Student: Which surface of the target, a DUF1840 family protein from Gammaproteobacteria, does this minibinder cover?

Tutor: It spans a strand near the N-terminus, a loop and the adjoining helix. All structures here are computed, and binding changes reflect how a model judges each variant's interface, with nothing measured.

Student: The target is MITFTTPSWSALSYLQQSGEQMLQMMNCNTQTYMADSAQTIKKSTGIIPAEDVATAIALLQQRSRLADEVQQQQDDMQHELAELPAELQEEPLPSASTRAFPLLELLQAAHNAQEPVIWQHST

The starting binder is SVEVRNLIYILIYQLSPAQARRKLESLAERYGVEPEEFVREAMRAVRKRDREELLRVLQKYVFGQ

Here is the predicted structure of the unmutated complex.
């Protein structure tokens, strides 16, 4: 899991894959370069400084909407699959915008309070 | 608690309805809860994305007040 925290809001946890997608959409730096060993290492924690929270909100909104549009395009290209029997059709995962919604609430609260947002891997 | 609130956010925003039902069935088994009525009431809240209703259902059947 990935957990997001700000001082004024209680912790918000995402399942690992969705949490990583949220970090990618916000351009969070999830890796650090170790020059002495020429390796990149996955960070276990990071911070969105208070001054960057508004940018994170805008990126998350923009990219989650773009991901929704891409998914709609793919659904349109796979129109033939709608001919499958109803019993073989699976219910869809929530849209990227739906999955982002609770994180946008936390980010908005952090922005309003001029607070940073901490993210970390959790069990 | 924070764990219960995070469970609610996972069920409502991060899982498909089929995945949410399976997780609720697993929760019922773990806590020895008869699943049929619990899952039906919980899934009603999930489909509406009603966090407060889902909290009330979880407290009623699984976690107590």
């Amino acid at each position: 899991m990935i957990t997001f925290t700000t001082p004024s809001w209680s912790a918000l946890s995402y399942l690992q894959q969705s949490g990583e997608q949220m970090l990618q959409m916000m351009n969070c730096n999830t890796q650090t370069y170790m020059a002495d060993s020429a390796q990149t290492i996955k960070k276990s924690t990071g911070i969105i400084p208070a001054e960057d929270v508004a940018t994170a909100i805008a990126l998350l909104q923009q990219r989650s909407r773009l991901a929704d549009e891409v998914q709609q395009q793919q659904d349109d290209m796979q129109h033939e699959l709608a001919e499958l029997p109803a019993e073989l059709q699976e219910e869809p995962l929530p849209s990227a915008s739906t999955r982002a919604f609770p994180l946008l609430e936390l980010l908005q609260a952090a922005h309003n309070a001029q607070e940073p947002v901490i993210w970390q891997h959790s069990t | 608690s924070v764990e219960v609130r995070n469970l609610i956010y996972i069920l409502i925003y991060q899982l498909s309805p089929a995945q949410a039902r399976r997780k609720l069935e697993s929760l019922a088994e773990r806590y020895g809860v008869e699943p049929e009525e619990f899952v039906r009431e919980a899934m009603r809240a999930v489909r509406k994305r009603d966090r407060e209703e889902l909290l009330r259902v979880l407290q009623k059947y699984v976690f107590g007040q």

In round one, binder Gln14 hydrogen-bonds to the backbone of target Ser13 and Leu15 and rests on Tyr14, while binder Arg51 forms a salt bridge with target Glu105. Is Q14V+R51E tighter or looser?

Tutor: Far looser, by prediction, with no reliable pose. Valine's side chain cannot hydrogen-bond, and glutamate would face a like charge, so either could be responsible.

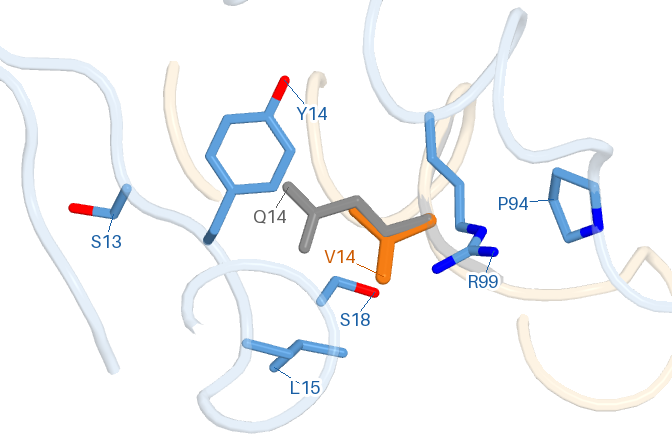
Q14V is overlaid on the earlier pose near target Ser13, Tyr14 and Leu15, with the old side chain gray, the new orange and the target blue. Dashes in these pictures mark polar contacts in a single prediction; the description keeps to bonds found in a majority of the models.

Student: Binder Arg5 bonds to target Ser10 and the Ala11 backbone, binder Tyr9 lies against target Leu12 and Pro102, and Arg51 has its bridge. Does R5Y+Y9R+R51F weaken the interaction?

Tutor: Yes, the model weakens it. Binder Arg9 keeps the packing and bonds to target Ser10, but Tyr5 only grazes that serine and Phe51 finds no lasting partner. The lost polar contacts may outweigh the gain.

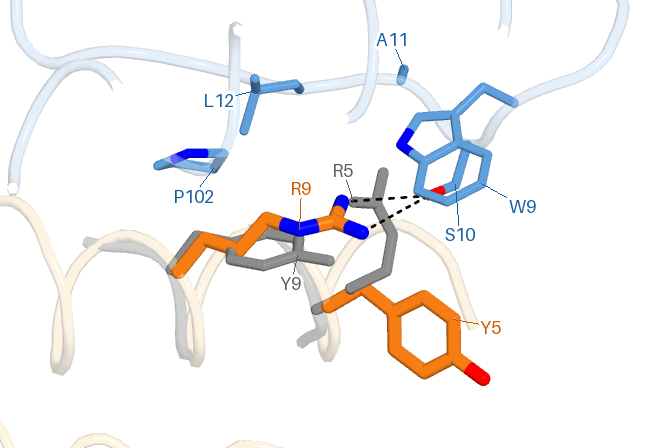
Y9R and R5Y are shown with target Ser10, Ala11, Leu12 and Pro102.

Student: Binder Pro17, in the second helix, leans on target Glu91. Is P17H positive, negative or null for affinity?

Tutor: Positive, the prediction says, so it becomes the running best. The histidine hardly reaches target Glu91, so contacts don't explain the gain.

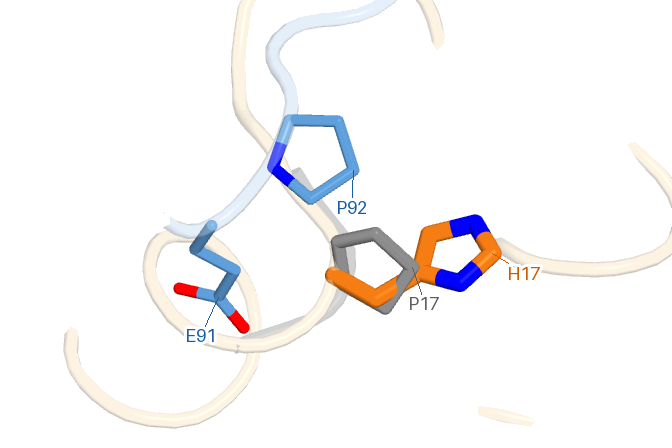
P17H is shown with target Glu91 and Pro92.

Student: Binder Asn6 bonds to the backbone of target Ser13, and binder Ser16, in a loop, touches target Glu91. Does N6F+S16H hurt binding?

Tutor: Yes, badly in the model, which cannot place the binder confidently. Phenylalanine lacks the amide that bonds to the strand, though the histidine may contribute.

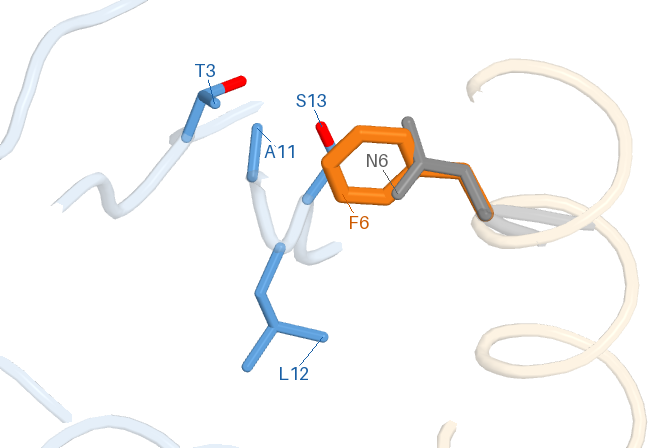
N6F is overlaid on the earlier pose near target Ala11, Leu12 and Ser13.

Student: Binder Val2 has no stable contact, and Tyr9 sits on target Leu12 and Pro102. Should V2S+Y9N go into affinity maturation?

Tutor: Yes, it seems to boost predicted binding and joins P17H in the running best. Binder Ser2 stays uninvolved and Asn9 keeps both partners. Binder Arg5 and Asn6 gain bonds to target Ser10 and Ser13, respectively, while the two chains' Leu15 residues loosen their contact. A smaller residue 9 may let the helix settle, but neither mutation is tested alone.

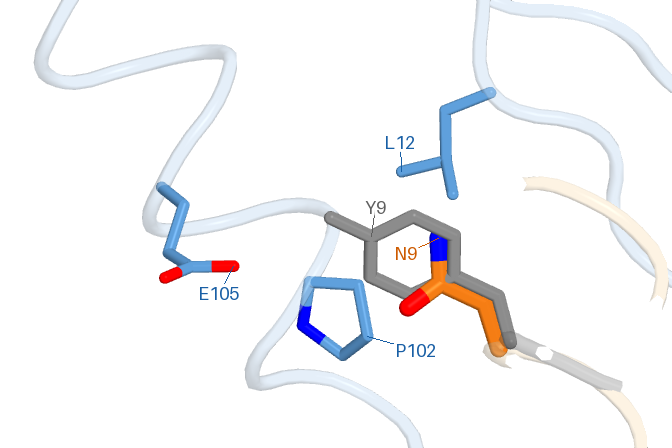
Y9N is shown with target Leu12, Pro102 and Glu105.

Student: Binder Leu15 now just brushes target Leu15 and Pro94, and Arg51 pairs with target Glu105. How does L15T+R51Y rank against the running best?

Tutor: The running best is predicted to bind much more strongly. Binder Thr15 makes only glancing contacts, Tyr51 has no steady partner, and Arg49 loses a hydrogen bond to target Thr98. I suspect the missing salt bridge.

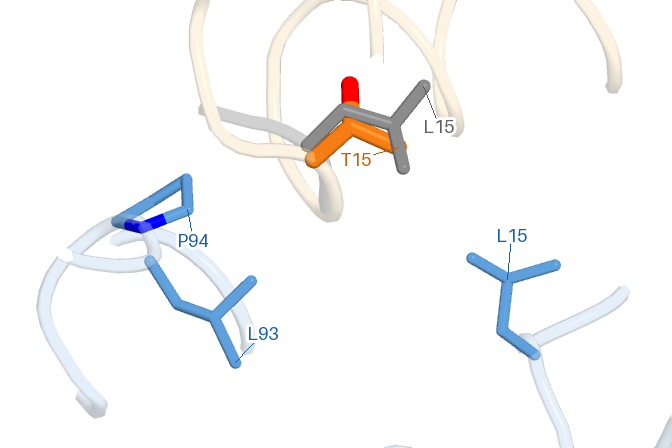
L15T is shown with target Leu15, Leu93 and Pro94.

Student: Binder Ser16 currently rests on target Leu93. Is S16K tighter or looser?

Tutor: Neither; predicted affinity matches the running best, which stays. Lysine bridges to target Glu90, bonds to the Glu91 backbone and lies along Glu91, Pro92 and Leu93. Perhaps the cost of ordering and desolvating a flexible side chain cancels the benefit.

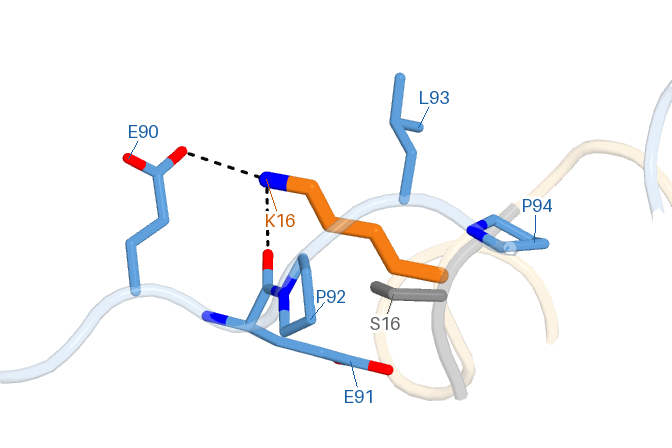
S16K is shown with target Glu90 through Pro94.

Student: Binder Tyr13 packs against target Thr98, Phe101 and Pro102, and Gln14 bonds to the target's strand. Does Y13F+Q14A weaken the interaction?

Tutor: Yes, sharply, as modelled. Binder Phe13 keeps all those partners, whereas Ala14 still touches target Tyr14 but loses the backbone bonds. Contacts shift elsewhere too, but those bonds are the likelier cause.

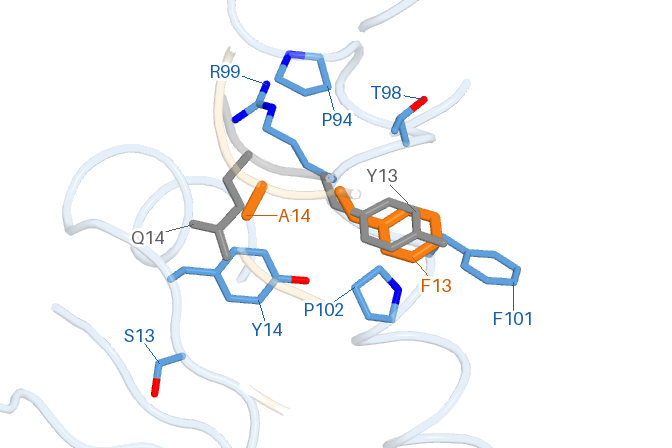
Y13F and Q14A are shown with target Ser13, Tyr14, Thr98, Phe101 and Pro102.

Student: Binder Asn6, Ser16 and Arg51 engage target Ser13, Leu93 and Glu105, respectively. How would you rate N6T+S16Y+R51Y?

Tutor: Strongly negative for predicted affinity. Binder Tyr16 covers target Leu93 and Pro94, but Thr6 scarcely reaches Ser13 and Tyr51 has no stable contact. Binder Arg5, Asn9 and Arg49 also lose contacts. Giving up polar anchors at two sites probably outweighs the added packing.

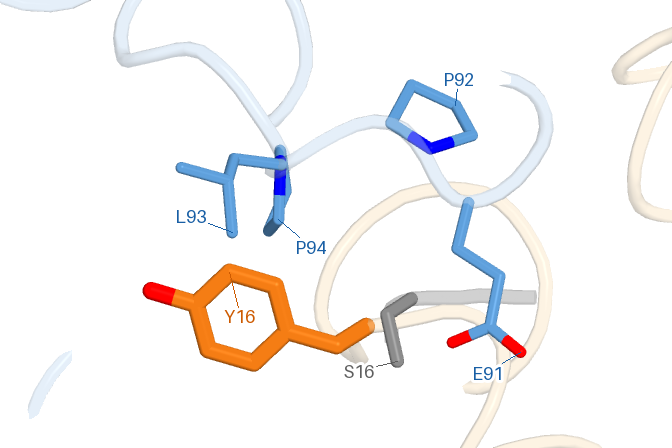
S16Y is shown with target Glu91 through Pro94.

Student: Binder Asn6 bonds to target Ser13, and Tyr13 sits on the target's helix. Does N6L+Y13Q hurt?

Tutor: Yes, predicted binding suffers greatly, and no dependable pose emerges. Leucine is about asparagine's size without its polar groups, and glutamine has no ring, so both are plausible causes.

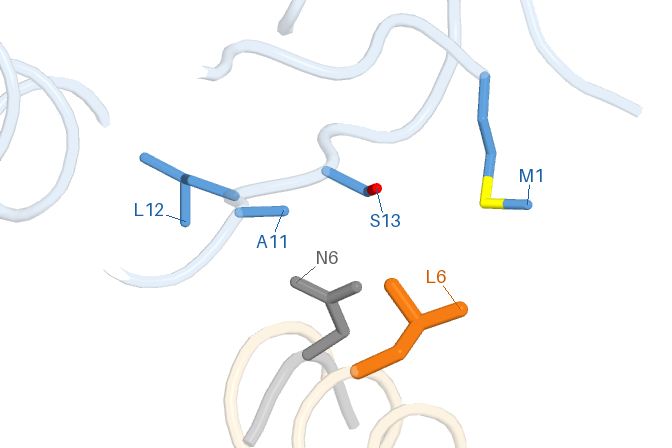
N6L is overlaid on the earlier pose near target Ala11, Leu12 and Ser13.

Student: Should Y13F alone, changing the ring against target Thr98, Phe101 and Pro102, go into maturation?

Tutor: It's optional; computed binding seems unaffected, and the running best stands. The ring keeps its partners, although binder Arg49 loses its bond to target Thr98. The hydroxyl looks dispensable, which points to Q14A in the earlier pair.

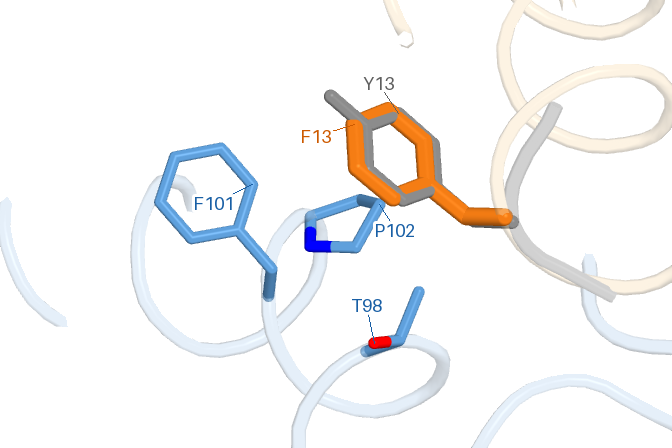
Y13F is shown with target Thr98, Phe101 and Pro102.

Student: Binder Leu15 only skims target Leu15 and Pro94. Which binds more strongly, L15M or the running best?

Tutor: They look equivalent in the model, so nothing is carried forward. Methionine settles against target Leu15, apparently adding too little to matter.

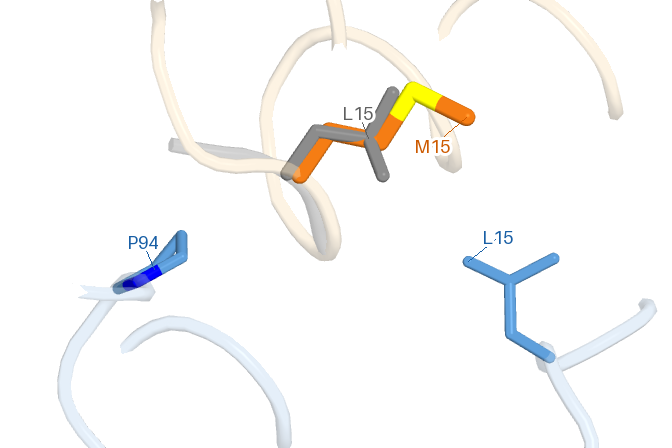
L15M is shown with target Leu15 and Pro94.

Student: Binder Ile10 packs against target Leu15, and Tyr13 against the target's helix. Is I10M+Y13H tighter or looser?

Tutor: Looser, by prediction. Binder His13 keeps the packing and adds a bond to the target Thr98 backbone, but Met10 only grazes its neighbours and Arg49 again loses its bond. Poorer packing at 10 or a more polar ring at 13 could explain it.

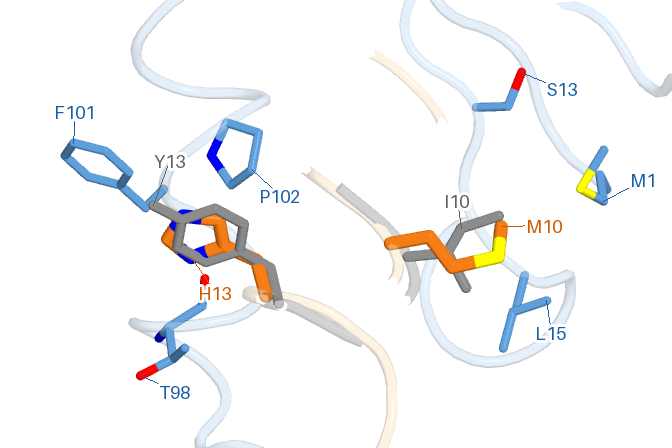
Y13H and I10M are shown with target Leu15, Thr98, Phe101 and Pro102.

Student: Binder Tyr13 touches target Thr98, Phe101 and Pro102, and the backbone of binder Ala18 bonds to target Glu91. Does Y13M+A18N weaken the interaction?

Tutor: Yes, the computed interaction weakens. Binder Asn18 keeps the backbone bond, but Met13 misses target Phe101, suggesting that the ring matters.

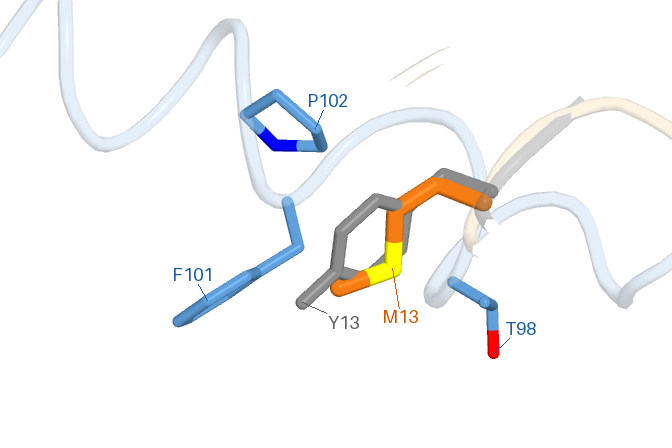
Y13M is shown with target Thr98, Phe101 and Pro102.

Student: Binder Asn9 meets target Leu12 and Pro102, Ile10 meets target Leu15, and Gln14 bonds to the strand. How do you rate N9D+I10V+Q14I?

Tutor: Very negative, most likely, and the predicted pose becomes uncertain. This puts a charge by nonpolar residues, shortens a packing side chain and removes the glutamine's amide, and the effects can't be separated.

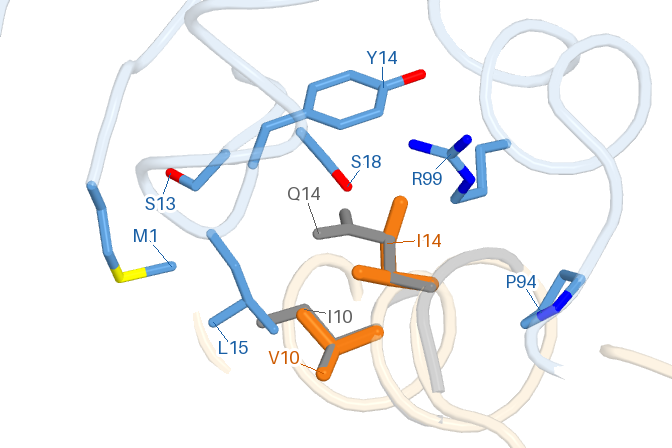
Q14I and I10V are overlaid on the earlier pose near target Ser13, Tyr14 and Leu15.

Student: Does Y13L hurt, replacing the ring on target Thr98, Phe101 and Pro102?

Tutor: Yes, it hurts predicted binding severely. Leucine retains target Thr98 and Pro102 but misses Phe101. Binder Arg49 loses its bond too, yet that happens harmlessly with Y13F, so the missing aromatic contact is the better explanation.

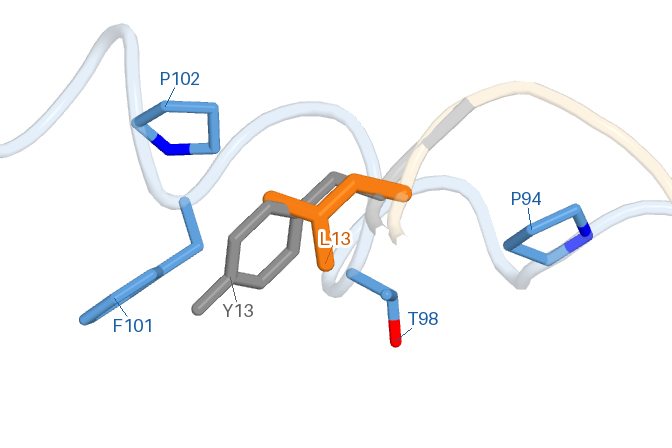
Y13L is shown with target Thr98, Phe101 and Pro102.

Student: Binder Gln14 bonds to the backbone of target Ser13 and Leu15. Should Q14Y go into maturation?

Tutor: No, it seems to undermine modelled binding drastically, leaving no trustworthy pose. A bulky ring probably cannot stand in for an amide, which both donates and accepts hydrogen bonds along the strand.

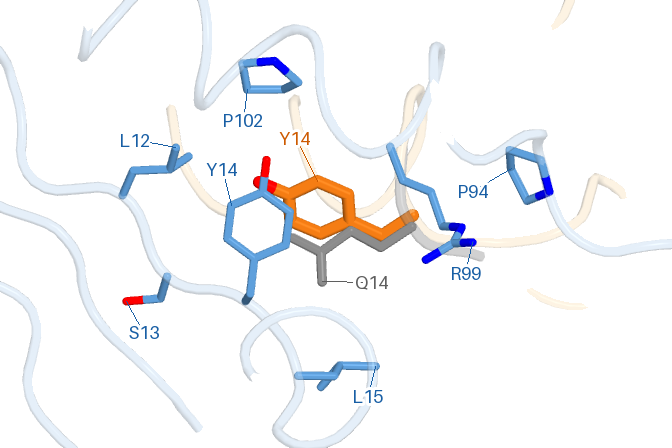
Q14Y is overlaid on the earlier pose near target Ser13, Tyr14 and Leu15.

Student: Binder Tyr13 sits on the target's helix, Leu15 brushes target Leu15 and Pro94, and Ser16 touches target Leu93. How does Y13F+L15M+S16R rank?

Tutor: The variant appears stronger in the prediction and becomes the running best. Binder Phe13 keeps the ring contacts, Met15 meets target Leu15, and Arg16 lies along target Glu91, Pro92 and Leu93, bonding to the Glu91 backbone. Binder Arg5 and Arg49 lose hydrogen bonds. Y13F and L15M are neutral alone, which hints at arginine, but lysine makes similar contacts without a gain, so the combination may matter.

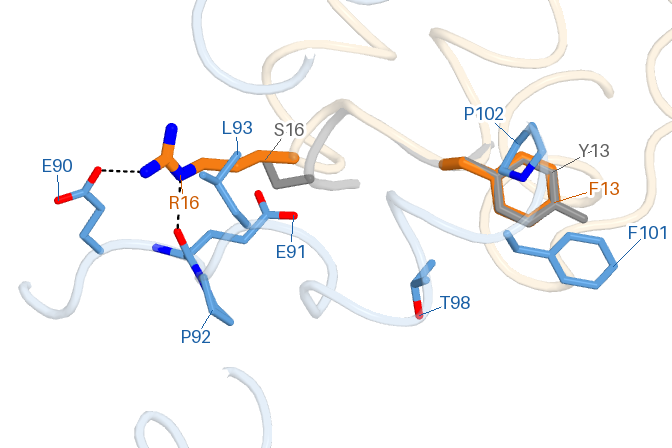
Y13F and S16R are shown with target Glu91, Pro92, Leu93, Thr98, Phe101 and Pro102.

Student: Binder Asn6 and Gln14 bond to the target's strand, and Arg16 follows its loop. Is N6E+Q14E+R16S tighter or looser?

Tutor: Much looser, as computed. Binder Glu6 and Glu14 each keep a hydrogen bond, but neither bonds to the target Ser13 backbone, plausibly because a carboxylate cannot donate to a carbonyl. Binder Ser16 also loses the bond to the target Glu91 backbone, so the blame may be shared.

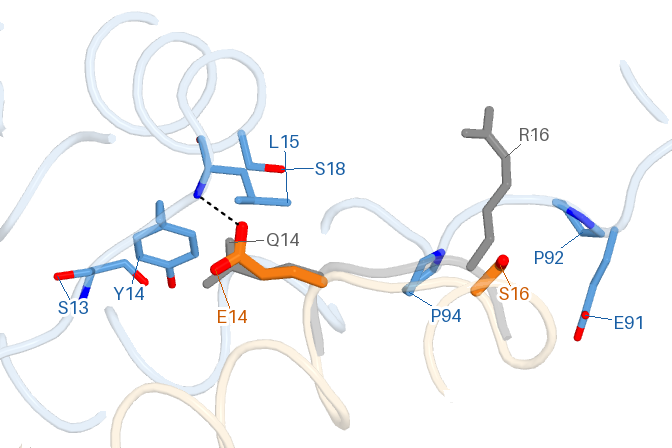
Q14E and R16S are shown with target Ser13, Tyr14, Leu15, Glu91 and Pro92.

Student: Which design is best overall?

Tutor: The one carrying V2S+Y9N+Y13F+L15M+S16R+P17H, with a confident modelled interface and far better predicted binding than the start.

Its sequence is SSEVRNLINILIFQMRHAQARRKLESLAERYGVEPEEFVREAMRAVRKRDREELLRVLQKYVFGQ

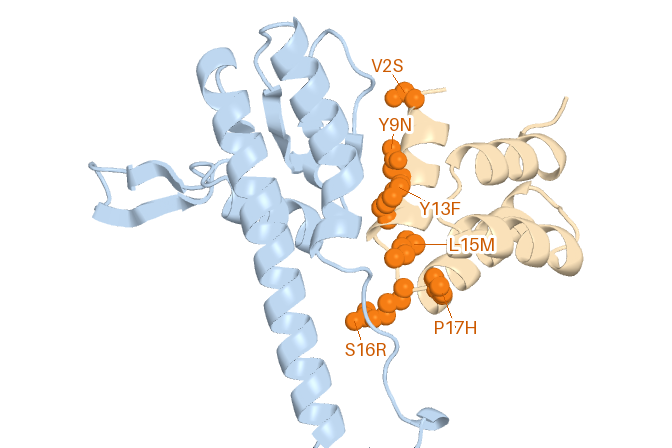
The final complex shows the target in pale blue, the binder in pale orange and the changed side chains as orange spheres.

Student: What does this target want from a binder?

Tutor: The predictions favor amides at binder positions 6 and 14 to bond with the target's strand, and phenylalanine or tyrosine at 13 against target Thr98, Phe101 and Pro102. They also favor keeping binder Ile10 on target Leu15 and Arg51 opposite target Glu105, though these and Asn6 change only alongside other mutations. Binder Asn9 suffices beside target Leu12 and Pro102, and Met15, Arg16 and His17 suit the stretch nearest the target's loop. Avoid aliphatic residues at 13, hydrophobic or acidic replacements for the amides at 6 and 14, and giving up the salt bridge.